# Reshaping a nanobody against a Leviviricetes coat protein

The target, a coat protein from Leviviricetes: MSITSPISVVIGGTTWLLNKINNDAYGSEYFGSGADSEVTMKIRHTREKALADGTSYDRHNVEIRETVYPTDTSPQLERHCYVVLRNKRNDDKTAVVDTWEGLVDFLTDAHLADLAAWVN

The starting nanobody: QVQLQESGGGLVQAGGSLRLSCAAAGRTLRQYNMGWFRQAPGKEREFVGTMLARDGSTYYADSVKGRFIISRDNAKNTVYLQMNSLKPEDTAVYYCAAITIIPGTDEKKYYWGQGTQVTVSS

The predicted pose of the binder on its target:
């Protein structure tokens, strides 16, 4: 079972249709390109090694990267963000998702602008 | 994906002012180019103005330049059209649109509101 390709994301007035270009049992990579830039999204799931007390956690990494191609006057640059979501194996998935949504809801436009301006 | 709702239309006398609002639920409008369009009875929908997502630059049709001003309030997830010095020929249903460009094609993707009526009496 997999996320439906293409993944659609909107960045700065552009709809990126990210087609799956790679996958294995635990992850996938999606890609789209235009004249001036490209976008990748990577999804990866990892089972962490069990702790001394037998507790184990799962990790879910989602990364988006925009690469802006160089021009005669500007070097290549990258903008990227990734999230690591972590949950105890077999935890209540509703409660887990509620916790993750709390952070997502905090990341409003104003807070994201604040982060870019080094506000804490 | 994004659903838009215009408000603020109504009847106004020539020379008057009116401010239209375009609000969204569910998705932030900050990432979208935002446009205003209008359609008078029996005519095709025409461009009024746009605000680009990347840098907030605005562009207007010649018929409204200097009279209409687009602004955005990201905290309220709302885009406005301030219409000044209104003329009877500004009478139309006004639509807001969220607009994106699709790389690798010349296509644009539009998400339309339902429209709000503006009537300017002489």
């Amino acid at each position: 079972m997999s996320i439906t390709s293409p993944i659609s994301v909107v960045i700065g007035g552009t709809t990126w249709l990210l087609n799956k270009i790679n996958n294995d049992a635990y992850g996938s990579e999606y890609f789209g390109s235009g004249a001036d830039s490209e976008v990748t999204m990577k999804i990866r799931h990892t089972r962490e090694k069990a702790l001394a007390d037998g507790t184990s956690y799962d990790r879910h990494n989602v990364e988006i990267r925009e690469t802006v191609y160089p021009t005669d006057t500007s070097p290549q640059l990258e903008r990227h963000c990734y999230v690591v979501l972590r949950n105890k194996r077999n935890d209540d998935k509703t409660a887990v998702v509620d916790t993750w949504e709390g952070l997502v809801d905090f990341l409003t436009d104003a807070h994201l602008a604040d982060l870019a301006a080094w506000v804490n | 994906q994004v659903q838009l709702q215009e408000s603020g239309g109504g009847l106004v006398q020539a020379g008057g002012s009116l401010r239209l609002s375009c609000a969204a639920a569910g998705r932030t409008l900050r990432q979208y180019n935002m446009g205003w369009f209008r359609q008078a009875p029996g005519k095709e929908r025409e461009f009024v103005g746009t605000m680009l997502a990347r840098d907030g630059s605005t562009y207007y049709a010649d018929s409204v330049k200097g009279r209409f001003i687009i602004s955005r309030d990201n905290a309220k997830n709302t885009v406005y059209l301030q219409m000044n010095s209104l003329k009877p020929e500004d009478t139309a249903v006004y639509y807001c649109a969220a607009i994106t460009i699709i790389p690798g094609t010349d296509e644009k993707k539009y998400y339309w509101g339902q429209g709000t009526q503006v009537t300017v009496s002489s």

The site centers on the target's Val10 to Trp16, where two strands are joined by a turn at Gly12 and Gly13. The nanobody's CDR1 and CDR2 loops meet the turn, while CDR3 lies along the strand that follows. CDR1 also reaches the target's Asp109, in a helix. Residues are numbered sequentially along each chain, not by an antibody scheme.

All structures and effects described here come from computation, and none from experiment. Each variant is built on the working design, the best so far, and compared with it.

## The loops around the glycine turn

The first variant puts asparagine in place of Gln31 in CDR1 and tyrosine in place of Ile101 in CDR3. Gln31 rests on the target's Val10 and hydrogen-bonds to the backbone of Gly12 and Gly13, while Ile101 pairs its backbone with Gly13 and Thr15. According to the prediction, this variant binds worse. It has no reliable placement on the target, so its contacts are unknown, though the shorter asparagine may fall short of Gly12.

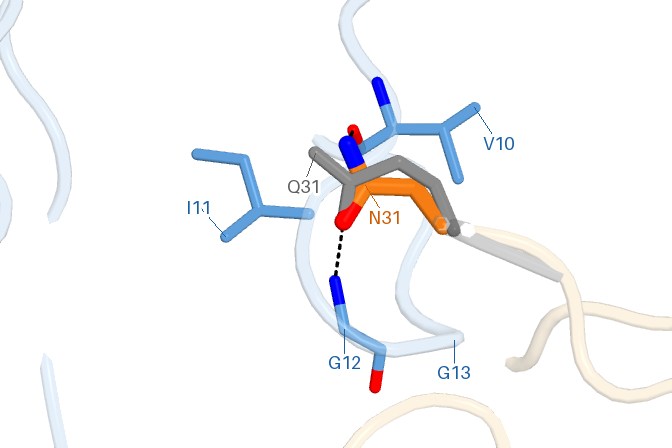
Asparagine in place of Gln31 near the target's Val10 to Gly13, with the old side chain gray, the new one orange and target residues blue. These views use one predicted model apiece and draw its polar contacts as dashes; some don't hold up in repeat predictions, and the text doesn't count them.

Next, CDR1 takes glutamine in place of Arg30, which forms a salt bridge with the target's Asp109, and aspartate in place of Asn33, which hydrogen-bonds to the backbone of Gly13. Predicted binding moves sharply downward, and the model finds no convincing arrangement. Glutamine lacks the charge for a salt bridge, and aspartate lacks asparagine's hydrogen-bond donor, so either could be responsible.

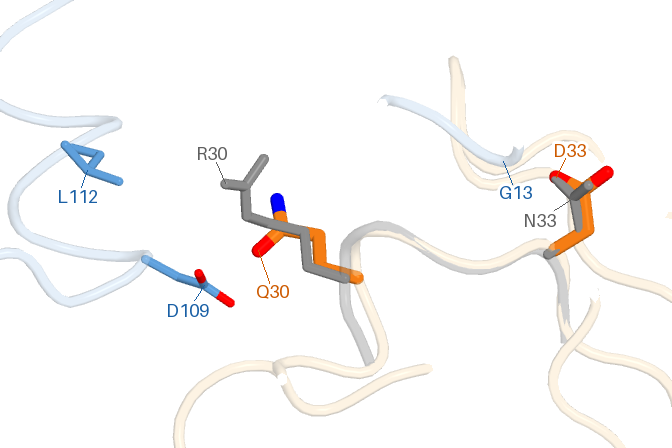
Glutamine at 30 and aspartate at 33, overlaid on the working design's pose, with the target's Gly13, Asp109 and Leu112.

Aspartate in place of Asn33 now comes with leucine in place of Ile101 and phenylalanine in place of Ile102, a CDR3 residue that only grazes the target's Thr15. This variant is expected to bind far less strongly, and its position is uncertain. The recurring aspartate is a suspect, but the CDR3 swaps could also disturb the backbone pairing.

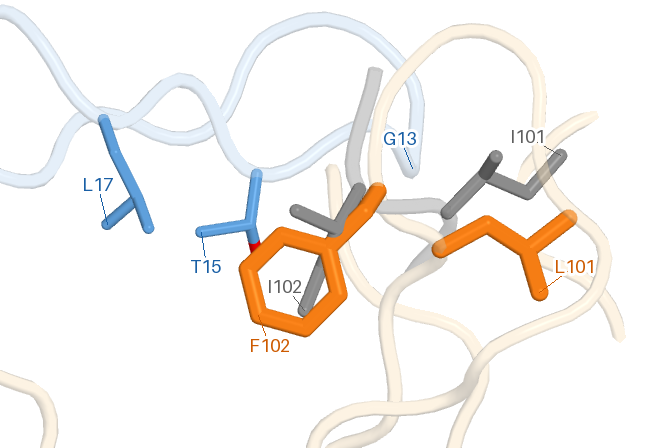
Leucine at 101 and phenylalanine at 102, with the target's Gly13, Thr15 and Leu17.

Another variant has threonine in place of Met34, a CDR1 residue with no lasting target contact, and serine in place of Thr100. In CDR3, Thr100 nestles against the target's Val10, Gly13, Thr14 and Thr15 and hydrogen-bonds to Thr15. As a result of these swaps, much predicted affinity is lost, and no dependable complex emerges. Serine lacks a methyl group that may fill space here, while Met34 usually points into a nanobody's core and may support the loop.

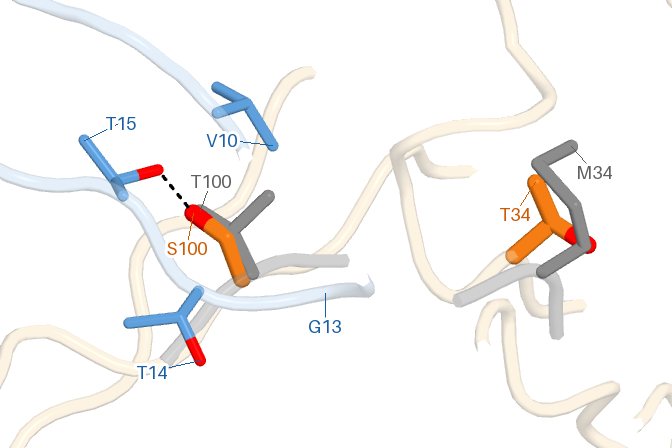
Serine at 100 and threonine at 34, with the target's Val10, Gly13, Thr14 and Thr15.

CDR2 receives serine in place of Ala53, which sits against the target's Gly12, and tyrosine in place of Arg54, which forms a salt bridge with Glu66 but lies near the like-charged Arg79. Applied to this binder, the pair is predicted to be highly detrimental. The binding geometry is unresolved, though tyrosine's missing charge or its rigid bulk could matter.

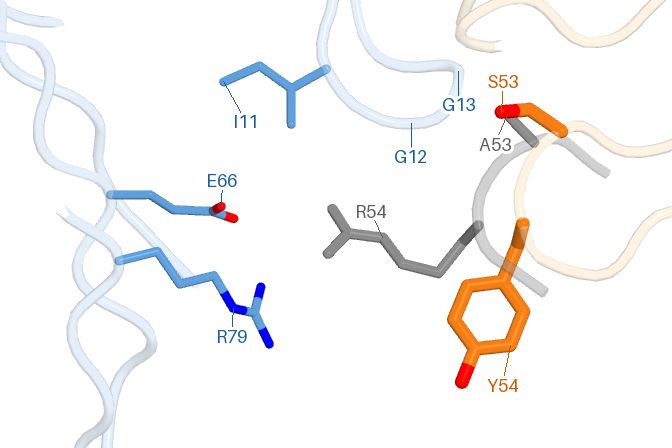
Serine at 53 and tyrosine at 54, with the target's Ile11, Gly12, Gly13, Glu66 and Arg79.

The next swaps span all three loops: leucine in place of Asn33, threonine in place of Ala53 and leucine in place of Ile101. All the old residues touch the target's glycine turn. With these swaps, the modelled binder ends up binding much worse, with no trustworthy pose. Leucine cannot make Asn33's side-chain hydrogen bond, and the branched threonine may crowd Gly12.

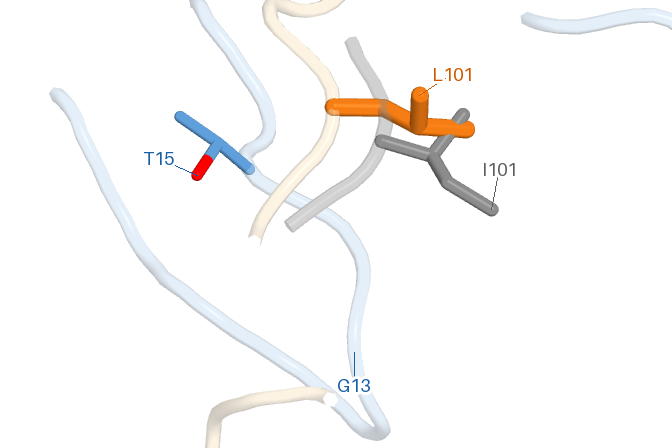
Leucine in place of Ile101, overlaid on the working design's pose, with the target's Gly13 and Thr15.

Back in CDR1, a variant carries lysine in place of Thr28, which hydrogen-bonds to the target's Asp109, and tyrosine in place of Gln31, the contact with Val10 and the turn. The prediction has it binding far worse and cannot place it with confidence. Lysine would complement Asp109 in charge, but both newcomers may be too large for these spots.

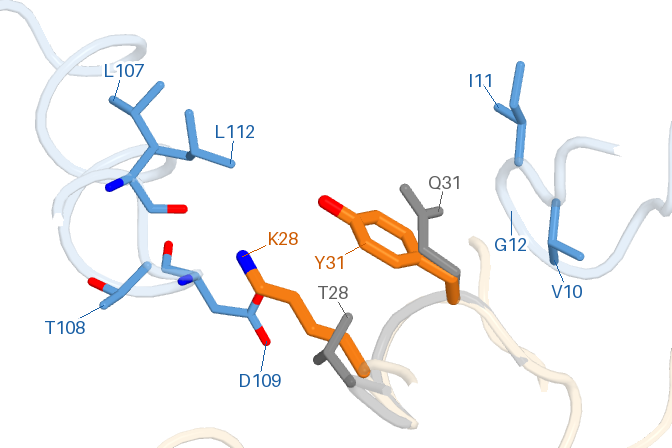
Tyrosine at 31 and lysine at 28, overlaid on the working design's pose, with the target's Val10 to Gly12, Leu107 to Asp109, and Leu112.

Lysine in place of Arg30 and glycine in place of Arg54 alter the partners of the target's Asp109 and Glu66, and come with glutamine in place of the backbone-paired Ile101. The computed direction for binding is steeply downward. With no settled pose, the cause is open, although weakening both salt bridges is a plausible one.

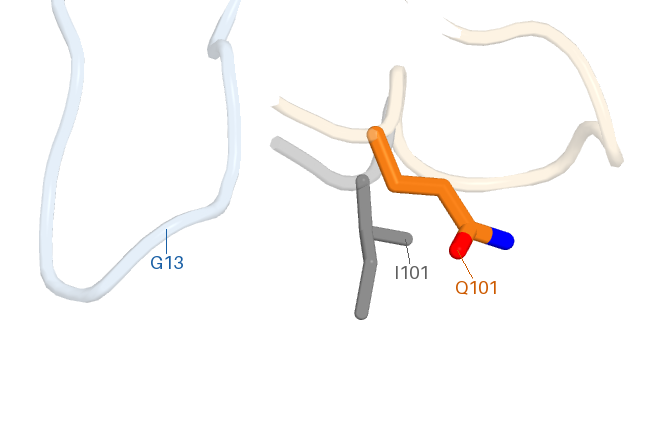
Glutamine in place of Ile101, with the target's Gly13.

## CDR3 and the strand from Thr14 to Leu17

Still on the starting design, glutamine in place of Ile101 is combined with histidine in place of Asn33, the partner of the target's Gly13, and leucine in place of the nanobody's Lys109, a CDR3 residue with no stable target contact. This variant is predicted to bind more strongly, and it becomes the working design.

His33 lies against Gly13, Leu109 reaches Thr15, and the nanobody's Arg54 now touches Gly12. Gln101 keeps the backbone pairing, so glutamine there is tolerable in this company. A flat ring suits the exposed backbone of a glycine, and leucine suits threonine's methyl group. This added packing may explain the gain, though no swap is tested alone.

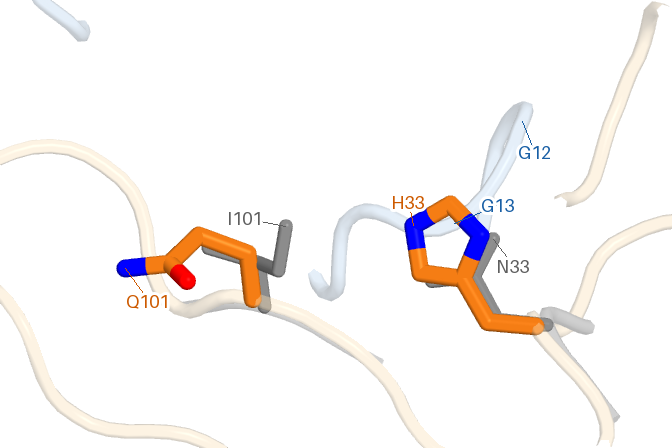
Glutamine at 101 and histidine at 33, with the target's Gly12 and Gly13.

CDR3 next takes glutamate in place of Gln101, paired with the target's Gly13 and Thr15, and serine in place of Pro103, which leans on Thr14 and Trp16. Predicted affinity is gained as a result, and both swaps are carried forward.

Glu101 holds the same pairing. Ser103 keeps touching Trp16, adds a backbone hydrogen bond to Thr15, and bonds through its side chain to the backbone of Thr15 and Leu17. Nearby, the nanobody's Ile102 meets Leu17 and its Gly104 bonds to the backbone of the target's Ser33. In CDR1, Thr28 packs against Asp109, while Arg27 loses a bond to the target's Leu107. Proline has no backbone NH to donate, so replacing it likely lets CDR3 pair further along the strand.

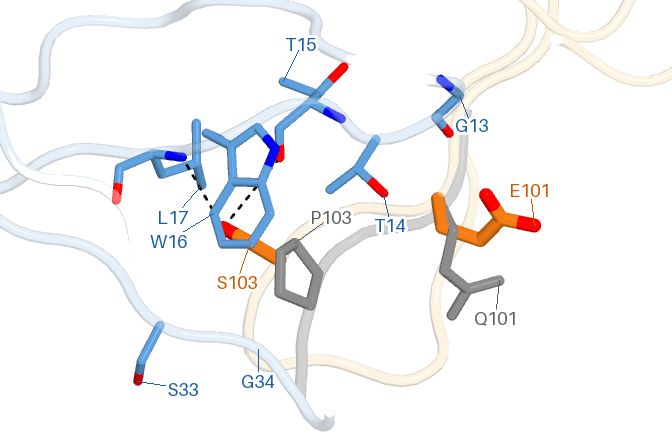
Serine at 103 and glutamate at 101, with the target's Gly13 to Leu17, Ser33 and Gly34.

## Val10 and Gly12 on the target

The following variant has phenylalanine in place of Tyr32, which covers the target's Val10 from CDR1, and glycine in place of Ala53, the contact with Gly12. These swaps are predicted to be detrimental to binding. Phe32 still covers Val10, and the nanobody's Gln31 picks up Ile11, but Gly53 loses steady contact. The missing alanine methyl is the more visible cause, although tyrosine's hydroxyl may also count.

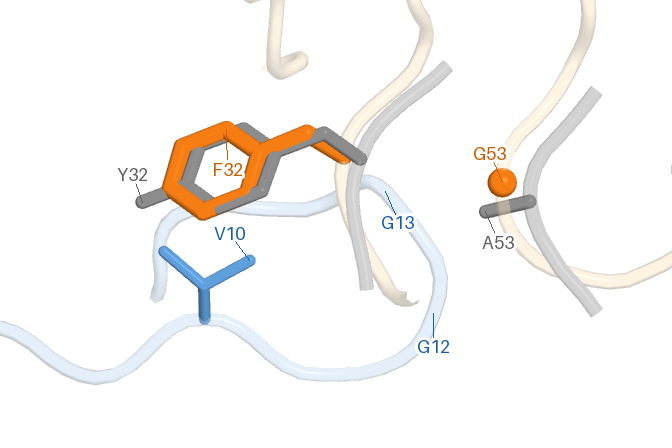
Phenylalanine at 32 and glycine at 53, with the target's Val10, Gly12 and Gly13.

Serine in place of Ala53 is then tried with aspartate in place of Glu101, again at the target's turn and strand. Here the binder is expected to bind about as well as before, and the working design stays. Ser53 only brushes Gly12 and Gly13, while Asp101 preserves the pairing. Backbone contacts probably explain why a shorter side chain is accepted at 101.

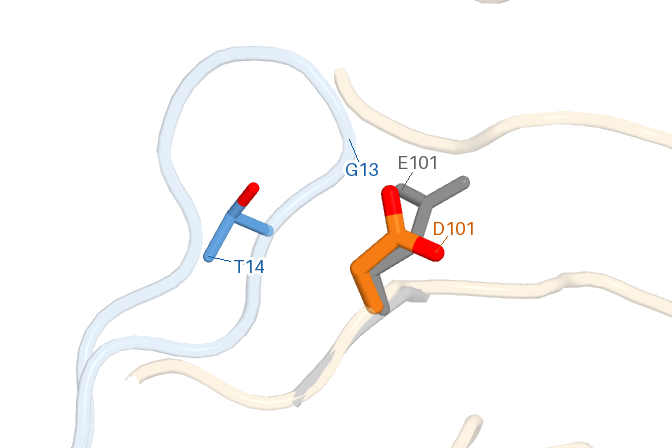
Aspartate in place of Glu101, with the target's Gly13 and Thr14.

## Along the interface from Asp109 to Trp16

Now come serine in place of Thr28, which rests on the target's Asp109, and alanine in place of Ser103, which bonds to Thr15 and Leu17 and touches Trp16. According to the prediction, this variant binds better, and it becomes the working design.

Ser28 hydrogen-bonds to Asp109. Ala103 retains the backbone bond to Thr15 and the Trp16 contact, but the hydroxyl's bonds disappear, as does the link from the nanobody's Gly104 to the target's Ser33. The contacts do not fully explain the gain, but they suggest that the backbone at 103 matters more than a hydroxyl.

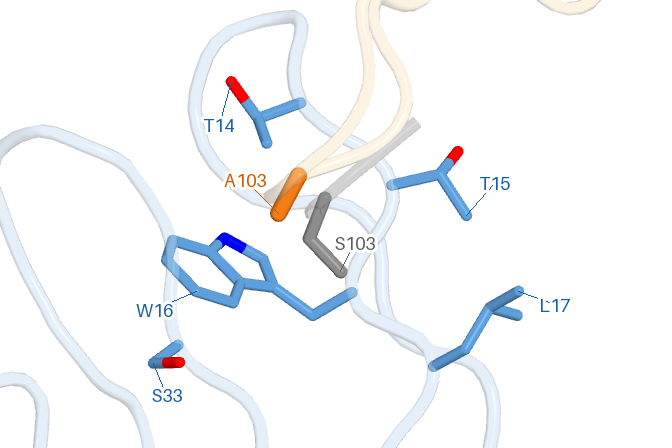
Alanine in place of Ser103, with the target's Thr14 to Leu17 and Ser33.

Serine in place of Thr100, which touches the target's Val10 and Gly13 to Thr15, is paired with proline in place of Ala103, the partner of Thr15 and Trp16. Modelled binding heads sharply downward. Ser100 keeps Thr14 and the bond to Thr15 but loses Val10 and Gly13, although the nanobody's Gln31 regains Val10. Pro103 touches Thr14 and Trp16 without the backbone bond. Both the lost packing and the shortened pairing probably contribute.

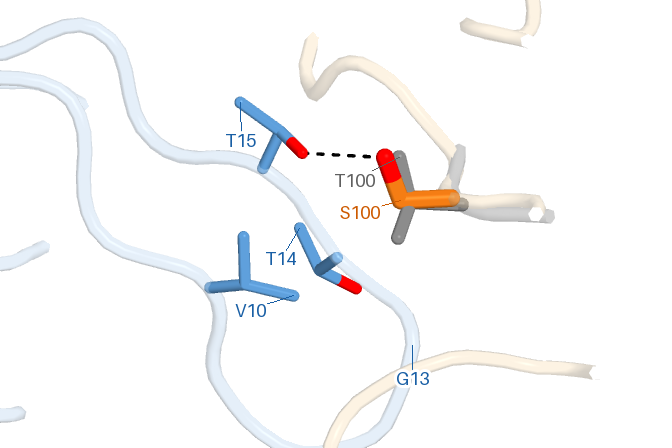
Serine in place of Thr100, with the target's Val10, Gly13, Thr14 and Thr15.

In CDR1, lysine in place of Arg30, salt-bridged to the target's Asp109, accompanies glutamine in place of Tyr32, which lies on Val10. This variant is expected to bind less strongly. Lys30 scarcely reaches Asp109, and Gln32 leaves Val10 and merely skims Gly13. The nanobody's Thr100 also loses Val10, while its Arg27 and Arg54 gain contact with Val10 and Gly12, respectively. Positive charge alone seems not to replace arginine's reach and broad tip, and glutamine is likely a poor cover for valine.

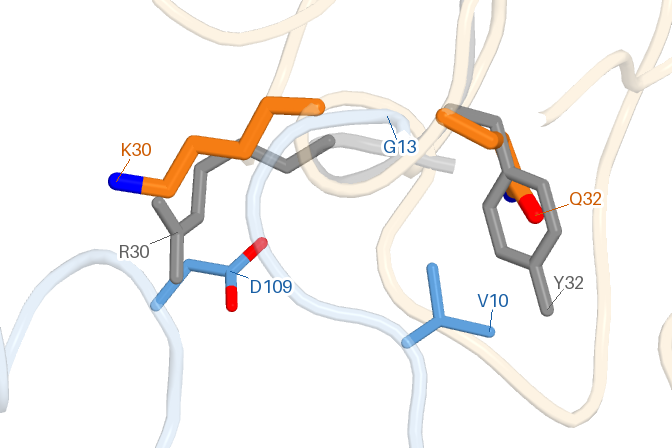
Lysine at 30 and glutamine at 32, with the target's Val10, Gly13 and Asp109.

A further variant has aspartate in place of Arg54, now near the target's Arg79 without its earlier salt bridge, and glycine in place of Leu109, which touches Thr15. Predicted affinity is lost by a wide margin. Neither new residue holds a steady target contact, so reversing the charge creates no bridge to Arg79. Losing leucine's packing may account for the drop, as may a looser CDR3 or the change in CDR2.

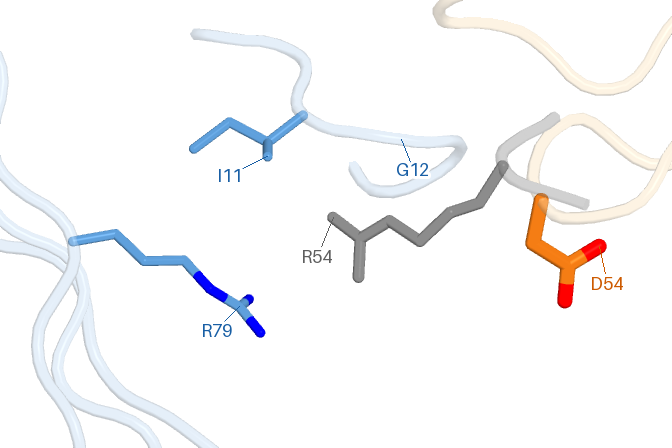
Aspartate in place of Arg54, with the target's Ile11, Gly12 and Arg79.

## What the coat protein wants

The best design overall carries Ser28, His33, Glu101, Ala103 and Leu109: QVQLQESGGGLVQAGGSLRLSCAAAGRSLRQYHMGWFRQAPGKEREFVGTMLARDGSTYYADSVKGRFIISRDNAKNTVYLQMNSLKPEDTAVYYCAAITEIAGTDEKLYYWGQGTQVTVSS

It is predicted to bind far better than the start, with moderate confidence in the modelled interface.

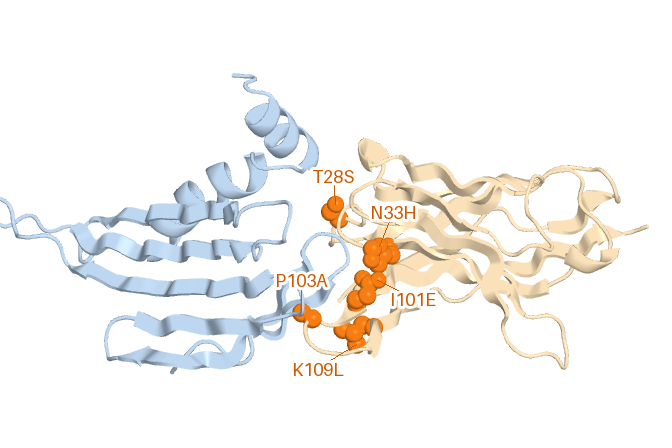
The whole final complex, with the target pale blue, the nanobody pale orange and the side chains that differ from the start as orange spheres.

The predictions favor a CDR3 that pairs its backbone with the target's Gly13 and Thr15. Position 101 accepts several side chains, including glutamine, glutamate and aspartate, while 103 does well with a small residue that has a free backbone NH. Around this pairing, they favor close packing: threonine at 100, leucine at 109 against Thr15, an aromatic ring at 32 over Val10, histidine at 33 against Gly13 and a small side chain at 53 beside Gly12. Gln31 bonds to the turn, and the target's Asp109 is best met by arginine at 30 and a small hydroxyl-bearing residue at 28.

The predictions argue against proline at 103, aspartate at 33, trimming Thr100, glycine at 53 or 109, and replacing Arg30, Gln31 or Arg54, despite the like charge near the last of these. Because every variant combines swaps, these preferences remain inferences about the individual positions.